# Minibinder substitutions against a streptococcal pilin isopeptide linker domain protein

The target is a streptococcal pilin isopeptide linker domain-containing protein from Eubacteriales, possibly just one domain of it.

Target sequence: MQRKTVRCTVLSLALATAAFARYNVTWECTPRLTFSGTTATAGLVVKAQAGASIEADLTLYRLNGSRQIEVASWSESGAVSLAFSDTVSCSRGYDYLLEVDVTVVGDGGSDYITKSASATCN

Starting binder: NSLERLKELGFSEKEVEEFIKELLEKAEKGESVDEELKALAKIAKKSGKPREIMSAFIILVGDYAKKNGFDLDKAFAIAKKIKKILLQ

This is the structural model for those sequences.
């Protein structure tokens, strides 16, 4: 069986990541923050095992130096999957940070996931 | 494994399970769990690893509730309270 895996650093890193996967029942948790003009779109996709229950808290911050100023927040729930999207009117010249805190409970176990996405309103 | 991580940090498995059971039983009766969570937060802060400990408890509350037929809405409410304490 021919092997080139030692030469592909990206493939080796992906395999190591899969071997140390931290989620018990969650296979996707992806926040997204994008801008169209001054309108931010805040999004989250969660995919989990059959029978799982999902609860997510999302907070959008405007960054002002070292301060984080909350401009919006959401509490969402779903079964097996969660697809959330909403828009927020924002101010030009600021960076924004979307933080998500997700709890997933299923027969295979439970997960608690914190992730973020950032973008600038230009 | 969250329970194994708490045991490595010096928590007793039996005490963790009894604490979680108490939280869920109180929540299902509509009783406050604030005093119990304040006590947990003190222990977590004193340990020097508050995020690791609080995250483990969120996971274990979910696990215990699912395995033992507790109302998952109560488990999620406890998890949200733990998250809020951690952020303060």
């Amino acid at each position: 069986m021919q092997r080139k895996t030692v030469r592909c650093t990206v493939l080796s890193l992906a395999l190591a990541t899969a071997a140390f996967a931290r989620y018990n029942v969650t296979w996707e948790c992806t926040p997204r923050l994008t801008f169209s003009g001054t309108t931010a779109t805040a999004g989250l996709v969660v995919k989990a095992q059959a029978g799982a229950s999902i609860e997510a808290d999302l907070t959008l911050y405007r960054l002002n130096g070292s301060r984080q100023i909350e401009v919006a927040s959401w509490s969402e729930s779903g079964a097996v999957s969660l697809a959330f999207s909403d828009t927020v009117s924002c101010s030009r010249g600021y960076d924004y940070l979307l933080e998500v805190d997700v709890t997933v409970v299923g027969d295979g176990g439970s997960d608690y996931i914190t992730k973020s996405a950032s973008a600038t309103c230009n | 494994n969250s329970l194994e991580r708490l045991k490595e940090l010096g928590f007793s498995e039996k005490e963790v399970e009894e604490f979680i059971k108490e939280l869920l039983e109180k929540a299902e009766k509509g009783e406050s769990v604030d005093e119990e969570l304040k006590a947990l937060a003190k222990i977590a802060k004193k340990s020097g690893k508050p995020r690791e400990i609080m995250s483990a408890f969120i996971i274990l509350v979910g696990d215990y509730a699912k395995k033992n037929g507790f109302d998952l809405d109560k488990a999620f409410a406890i998890a949200k309270k733990i998250k809020k304490i951690l952020l303060q």

Every structure and binding outcome here is computed, and none is measured.

## Helices 4 and 5 and the target's strands

The first mutant is R51→M + I58→F + F76→A. In the binder, R51 grazes target T114, I58 rests against target Y112, and F76 covers target S53, I54, E55, T103 and V105. The combination seems highly unfavorable to predicted binding, with no reliable pose. Removing F76's broad ring is a plausible cause, though either companion could contribute. The starting binder remains the working design.

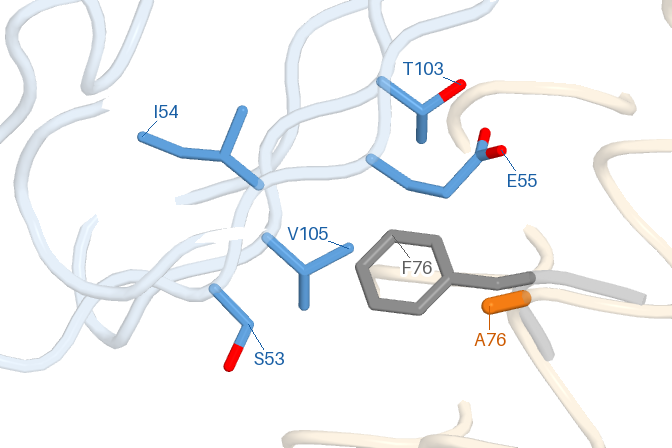
F76→A on the earlier pose near target S53, E55, T103 and V105, with the old side chain gray, the new one orange and target residues blue. The close-ups each come from a single predicted structure, whose polar contacts are dashed; the text follows the consensus of the predictions, so the two can differ.

K26→R changes a helix 2 residue with no lasting hold on the target. Predicted binding is essentially level with the working design, and the substitution is not kept. Arginine preserves the charge and finds no steady partner either, although the pose shifts and binder K83 loses its hydrogen bond to target T103.

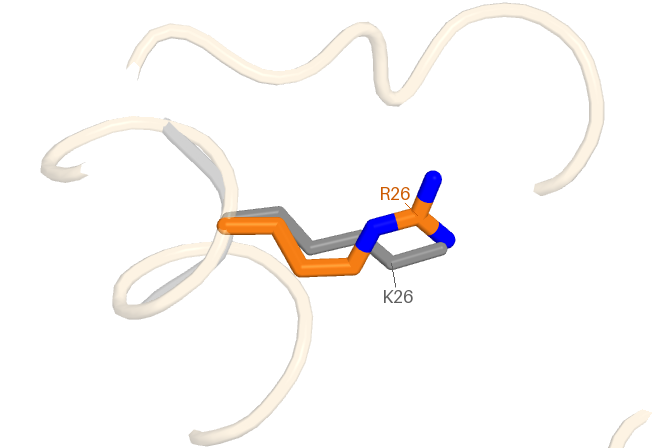
K26→R, with the old binder on the new pose and no target residue close enough to draw.

K80→Y replaces a helix 5 lysine that forms salt bridges with target E55 and D57 and a hydrogen bond with target S75. This variant is predicted to bind far worse and cannot be placed with confidence. A bulky, neutral ring likely suits this acidic patch less well than a flexible, charged chain.

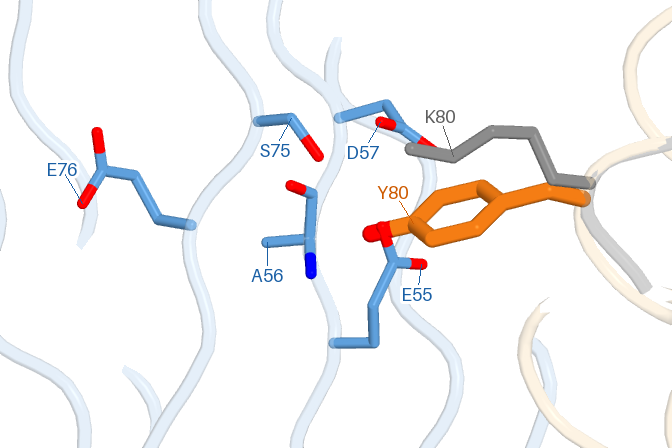
K80→Y on the earlier pose, near target E55, D57 and S75.

I58→V + F76→L + K83→R shrinks the side chains on target Y112 and the S53–V105 patch. It also swaps binder K83, which pairs with target E55 and D57, packs against D101 and Y112, and hydrogen-bonds to T103. The trio appears to harm predicted binding severely, and no dependable pose emerges. Each substitution looks conservative, but together they may loosen the fit.

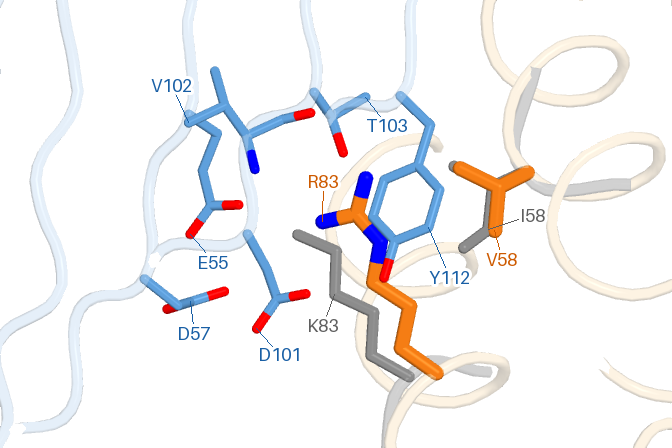
K83→R and I58→V on the earlier pose, near target E55, D57, D101 and Y112.

I58→S + I59→S + F76→M removes the F76 ring and two isoleucines lying against target Y112, with I59 also touching target S110. The prediction is a large step back from the working design, with no convincing complex. Small, polar serines probably cannot cover a tyrosine as isoleucines do, though their effect is inseparable from the methionine's.

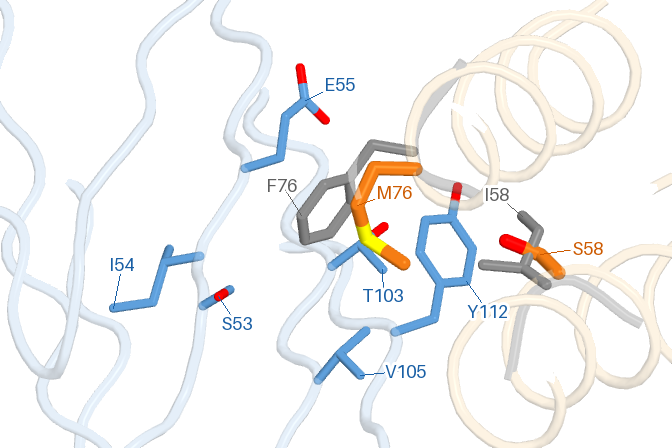
F76→M and I58→S on the earlier pose, near target E55, T103, V105 and Y112.

## Around the target's V105–S110 turn

Next is D63→R + L72→V + F76→V. Binder D63 touches target G109 and hydrogen-bonds to both the backbone and side chain of target S110, while L72 and F76 share target V105. The variant is expected to bind far worse, and its placement is uncertain. Arginine cannot accept hydrogen bonds as aspartate does, and two valines offer less packing surface, so several causes are possible.

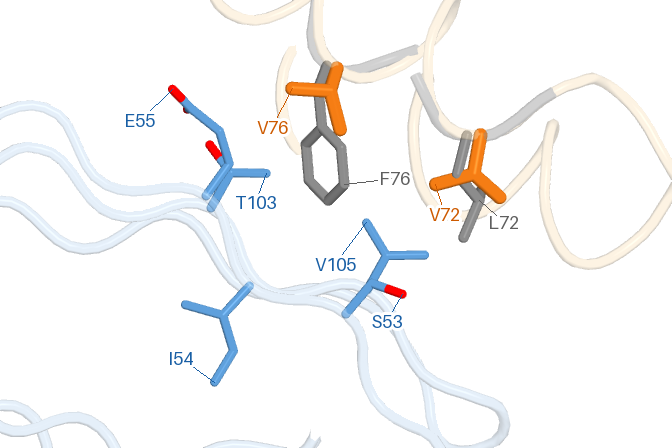
F76→V and L72→V on the earlier pose, near target S53, T103 and V105.

R51→M + G62→P alters two light contacts on helix 4, R51 with target T114 and G62 with target V105 and S110. The pair seems very damaging to modelled binding and yields no trustworthy pose. Proline may distort the helix right beside D63, but it is not tested alone.

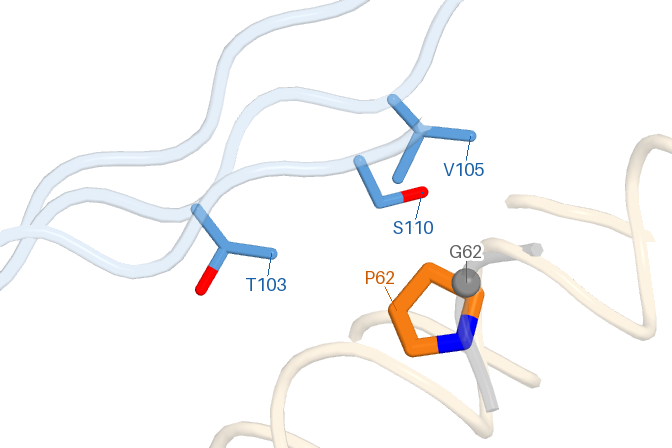
G62→P on the earlier pose, near target T103, V105 and S110.

E35→D shortens a helix 3 residue that has no persistent target contact. The prediction shows no real change from the working design, which stays as it is. The pose moves, but aspartate carries the same charge and likewise stays out of the interface.

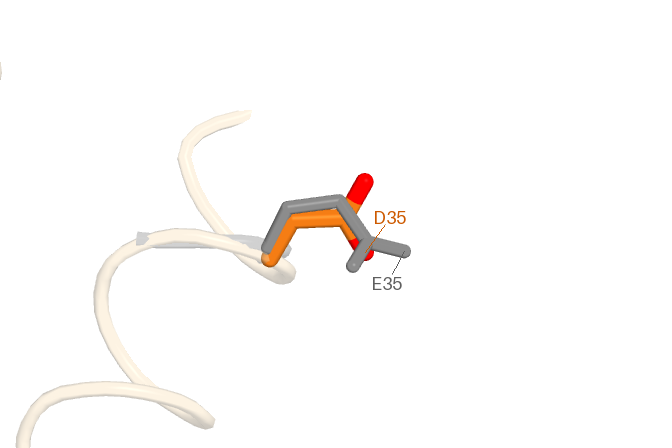
E35→D, with the old binder on the new pose and no target residue in range.

L72→F enlarges the leucine resting on target V105. This variant is predicted to bind far worse, without a credible pose. Both residues are hydrophobic, so shape is the likelier problem: a rigid ring may not fit where leucine does.

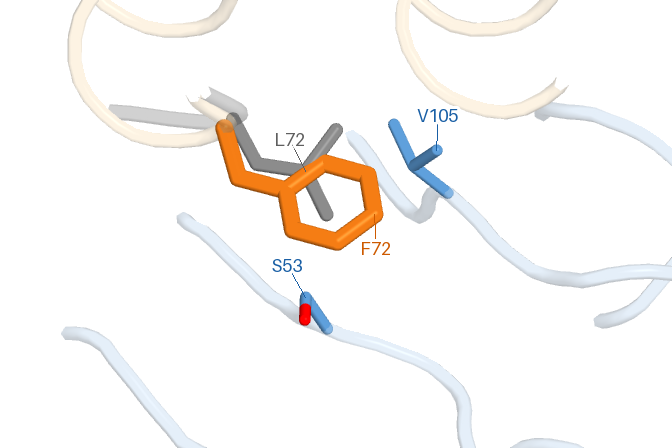
L72→F on the earlier pose, near target S53 and V105.

## Helix 2 and the contact face

E22→K reverses a charge on helix 2, at a position with no regular target partner. It appears to favor predicted binding, and this mutant becomes the working design. The lysine gains no steady contact, and binder K83 loses its salt bridge to target E55. The contacts don't explain the gain, though extra positive charge might suit the target's acidic face.

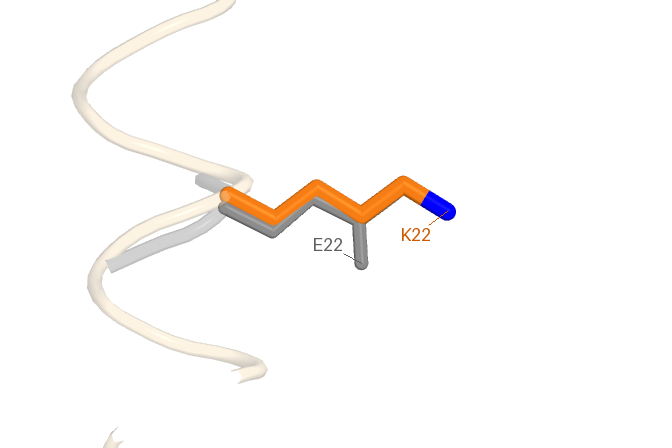
E22→K, with no target residue near enough to show.

R51→E + D63→N + L72→S changes the binder residues that meet target T114, G109 and S110, and V105, respectively. The computed result is a steep regression, with no reliable docking. Asparagine may weaken the hydrogen bonds to target S110 and serine gives up hydrophobic packing, but no single substitution can be blamed.

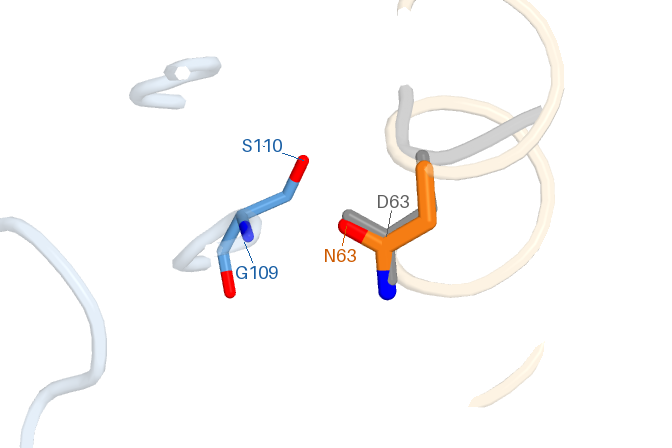
D63→N on the earlier pose, near target G109 and S110.

## Helix 5 and the target's acidic patch

F76→I + K83→F replaces the ring on the target's S53–V105 patch and the lysine that now touches target D57, D101, T103 and Y112. The variant is expected to bind far worse, and the complex is poorly defined. Lost aromatic coverage and a lost salt bridge could both contribute.

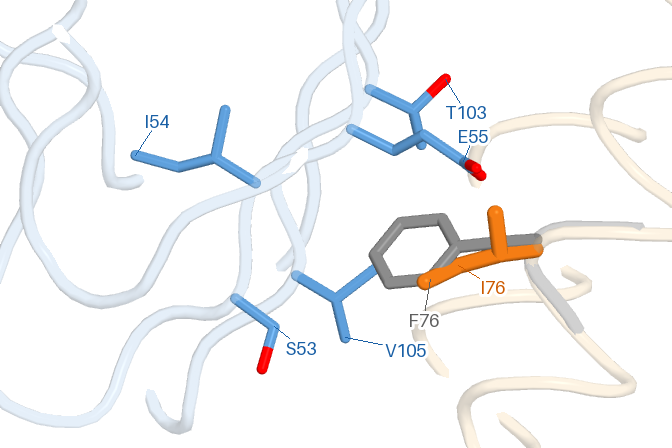
F76→I on the earlier pose, near target S53, E55, T103 and V105.

K83→R now comes alone, replacing that same lysine. It seems unfavorable to predicted binding and is set aside. Arginine keeps the salt bridge to target D57 and the packing against D101, but loses target T103 and Y112. Its wider tip may settle less well in this particular design.

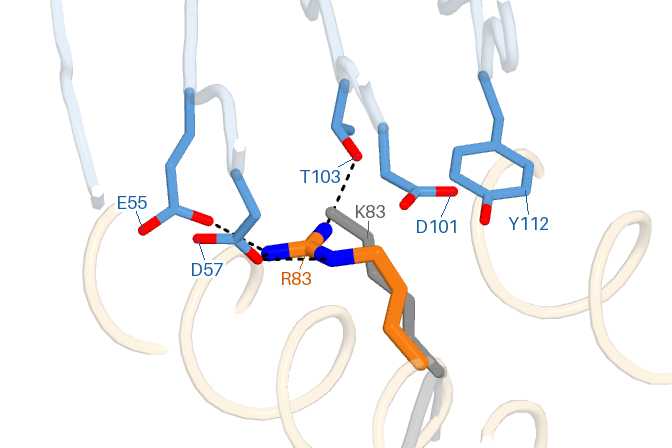
K83→R near target E55, D57, D101, T103 and Y112.

L24→N + K83→R pairs that swap with a change on helix 2, where L24 makes no sustained target contact. The prediction improves on the working design, and both substitutions are carried forward. Binder R83 bridges to target E55 and D57 and packs against D101 and Y112. Binder M54 also reaches target Y112, while binder D63 leaves target G109.

Only N24 separates this mutant from the previous one, yet it has no steady target contact either. It may act indirectly, by adjusting how the binder's helices sit.

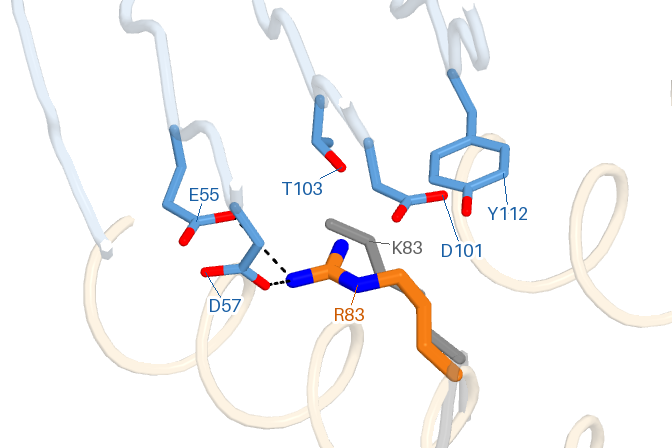
K83→R, from the double mutant, near target E55, D57, D101 and Y112.

## Helices 3, 4 and 5

L37→I + A56→N + D73→K changes one residue in each of these helices, none in steady contact with the target. The variant is predicted to bind better and becomes the working design. The new residues also lack stable contacts, but binder R83 gains a salt bridge to target D101 while giving up target E55 and Y112. Added positive charge or subtle repacking might help, and the credit cannot be divided.

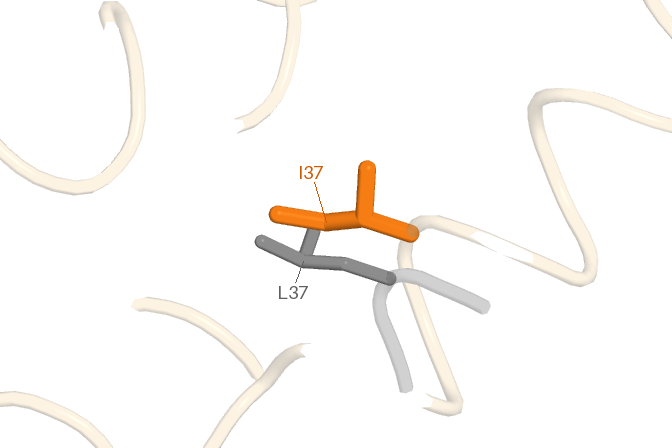
L37→I, with no target residue close enough to draw.

A79→Y + K80→R enlarges an alanine that brushes target T103 and replaces the lysine holding target E55, D57 and S75. The pair appears strongly unfavorable to predicted binding, giving no secure pose. The charge is preserved, so crowding by the tyrosine or a poor fit for arginine is more likely.

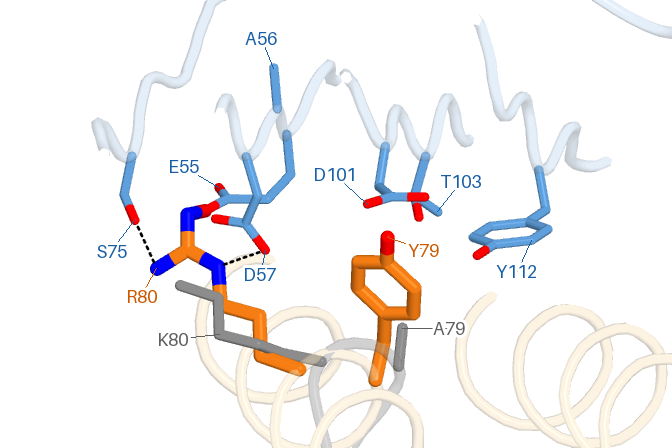
K80→R and A79→Y on the earlier pose, near target E55, D57, S75 and T103.

## What this target wants

The best design carries E22→K + L24→N + L37→I + A56→N + D73→K + K83→R. It is predicted to bind far better than the starting binder, with a confidently modelled interface.

Final binder: NSLERLKELGFSEKEVEEFIKKLNEKAEKGESVDEEIKALAKIAKKSGKPREIMSNFIILVGDYAKKNGFDLKKAFAIAKKIRKILLQ

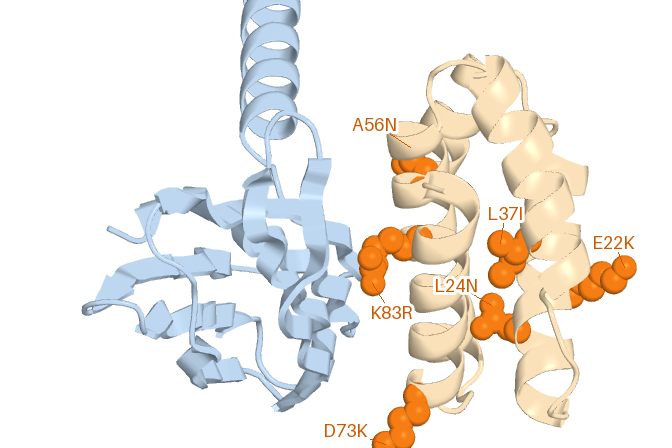
The final complex, with the target pale blue, the binder pale orange and the substituted side chains as orange spheres.

The predictions favor well-fitted hydrophobic side chains on the binder: M54 and I58 against target Y112, I59 against target S110 and D111, L72 on target V105, and aromatic F76 across the neighboring strands. Every mutant lacking F76 fares far worse, although each carries other substitutions too.

They also favor complementary polar groups. Binder D63 hydrogen-bonds to target S110, and binder K66, never varied here, pairs with target D107. Binder K80 serves target E55, D57 and S75, while R83 serves target D57 and D101. Whether position 83 does better with arginine or lysine depends on the rest of the binder.

The clearest things to avoid are aromatic rings at binder positions 72 and 80. Proline within helix 4, extra bulk at 79 and smaller hydrophobic contacts are also suspect, on evidence from combined substitutions. Every predicted gain includes a change outside the direct contacts, so the predictions favor preserving the contact face and exploring the positions around it.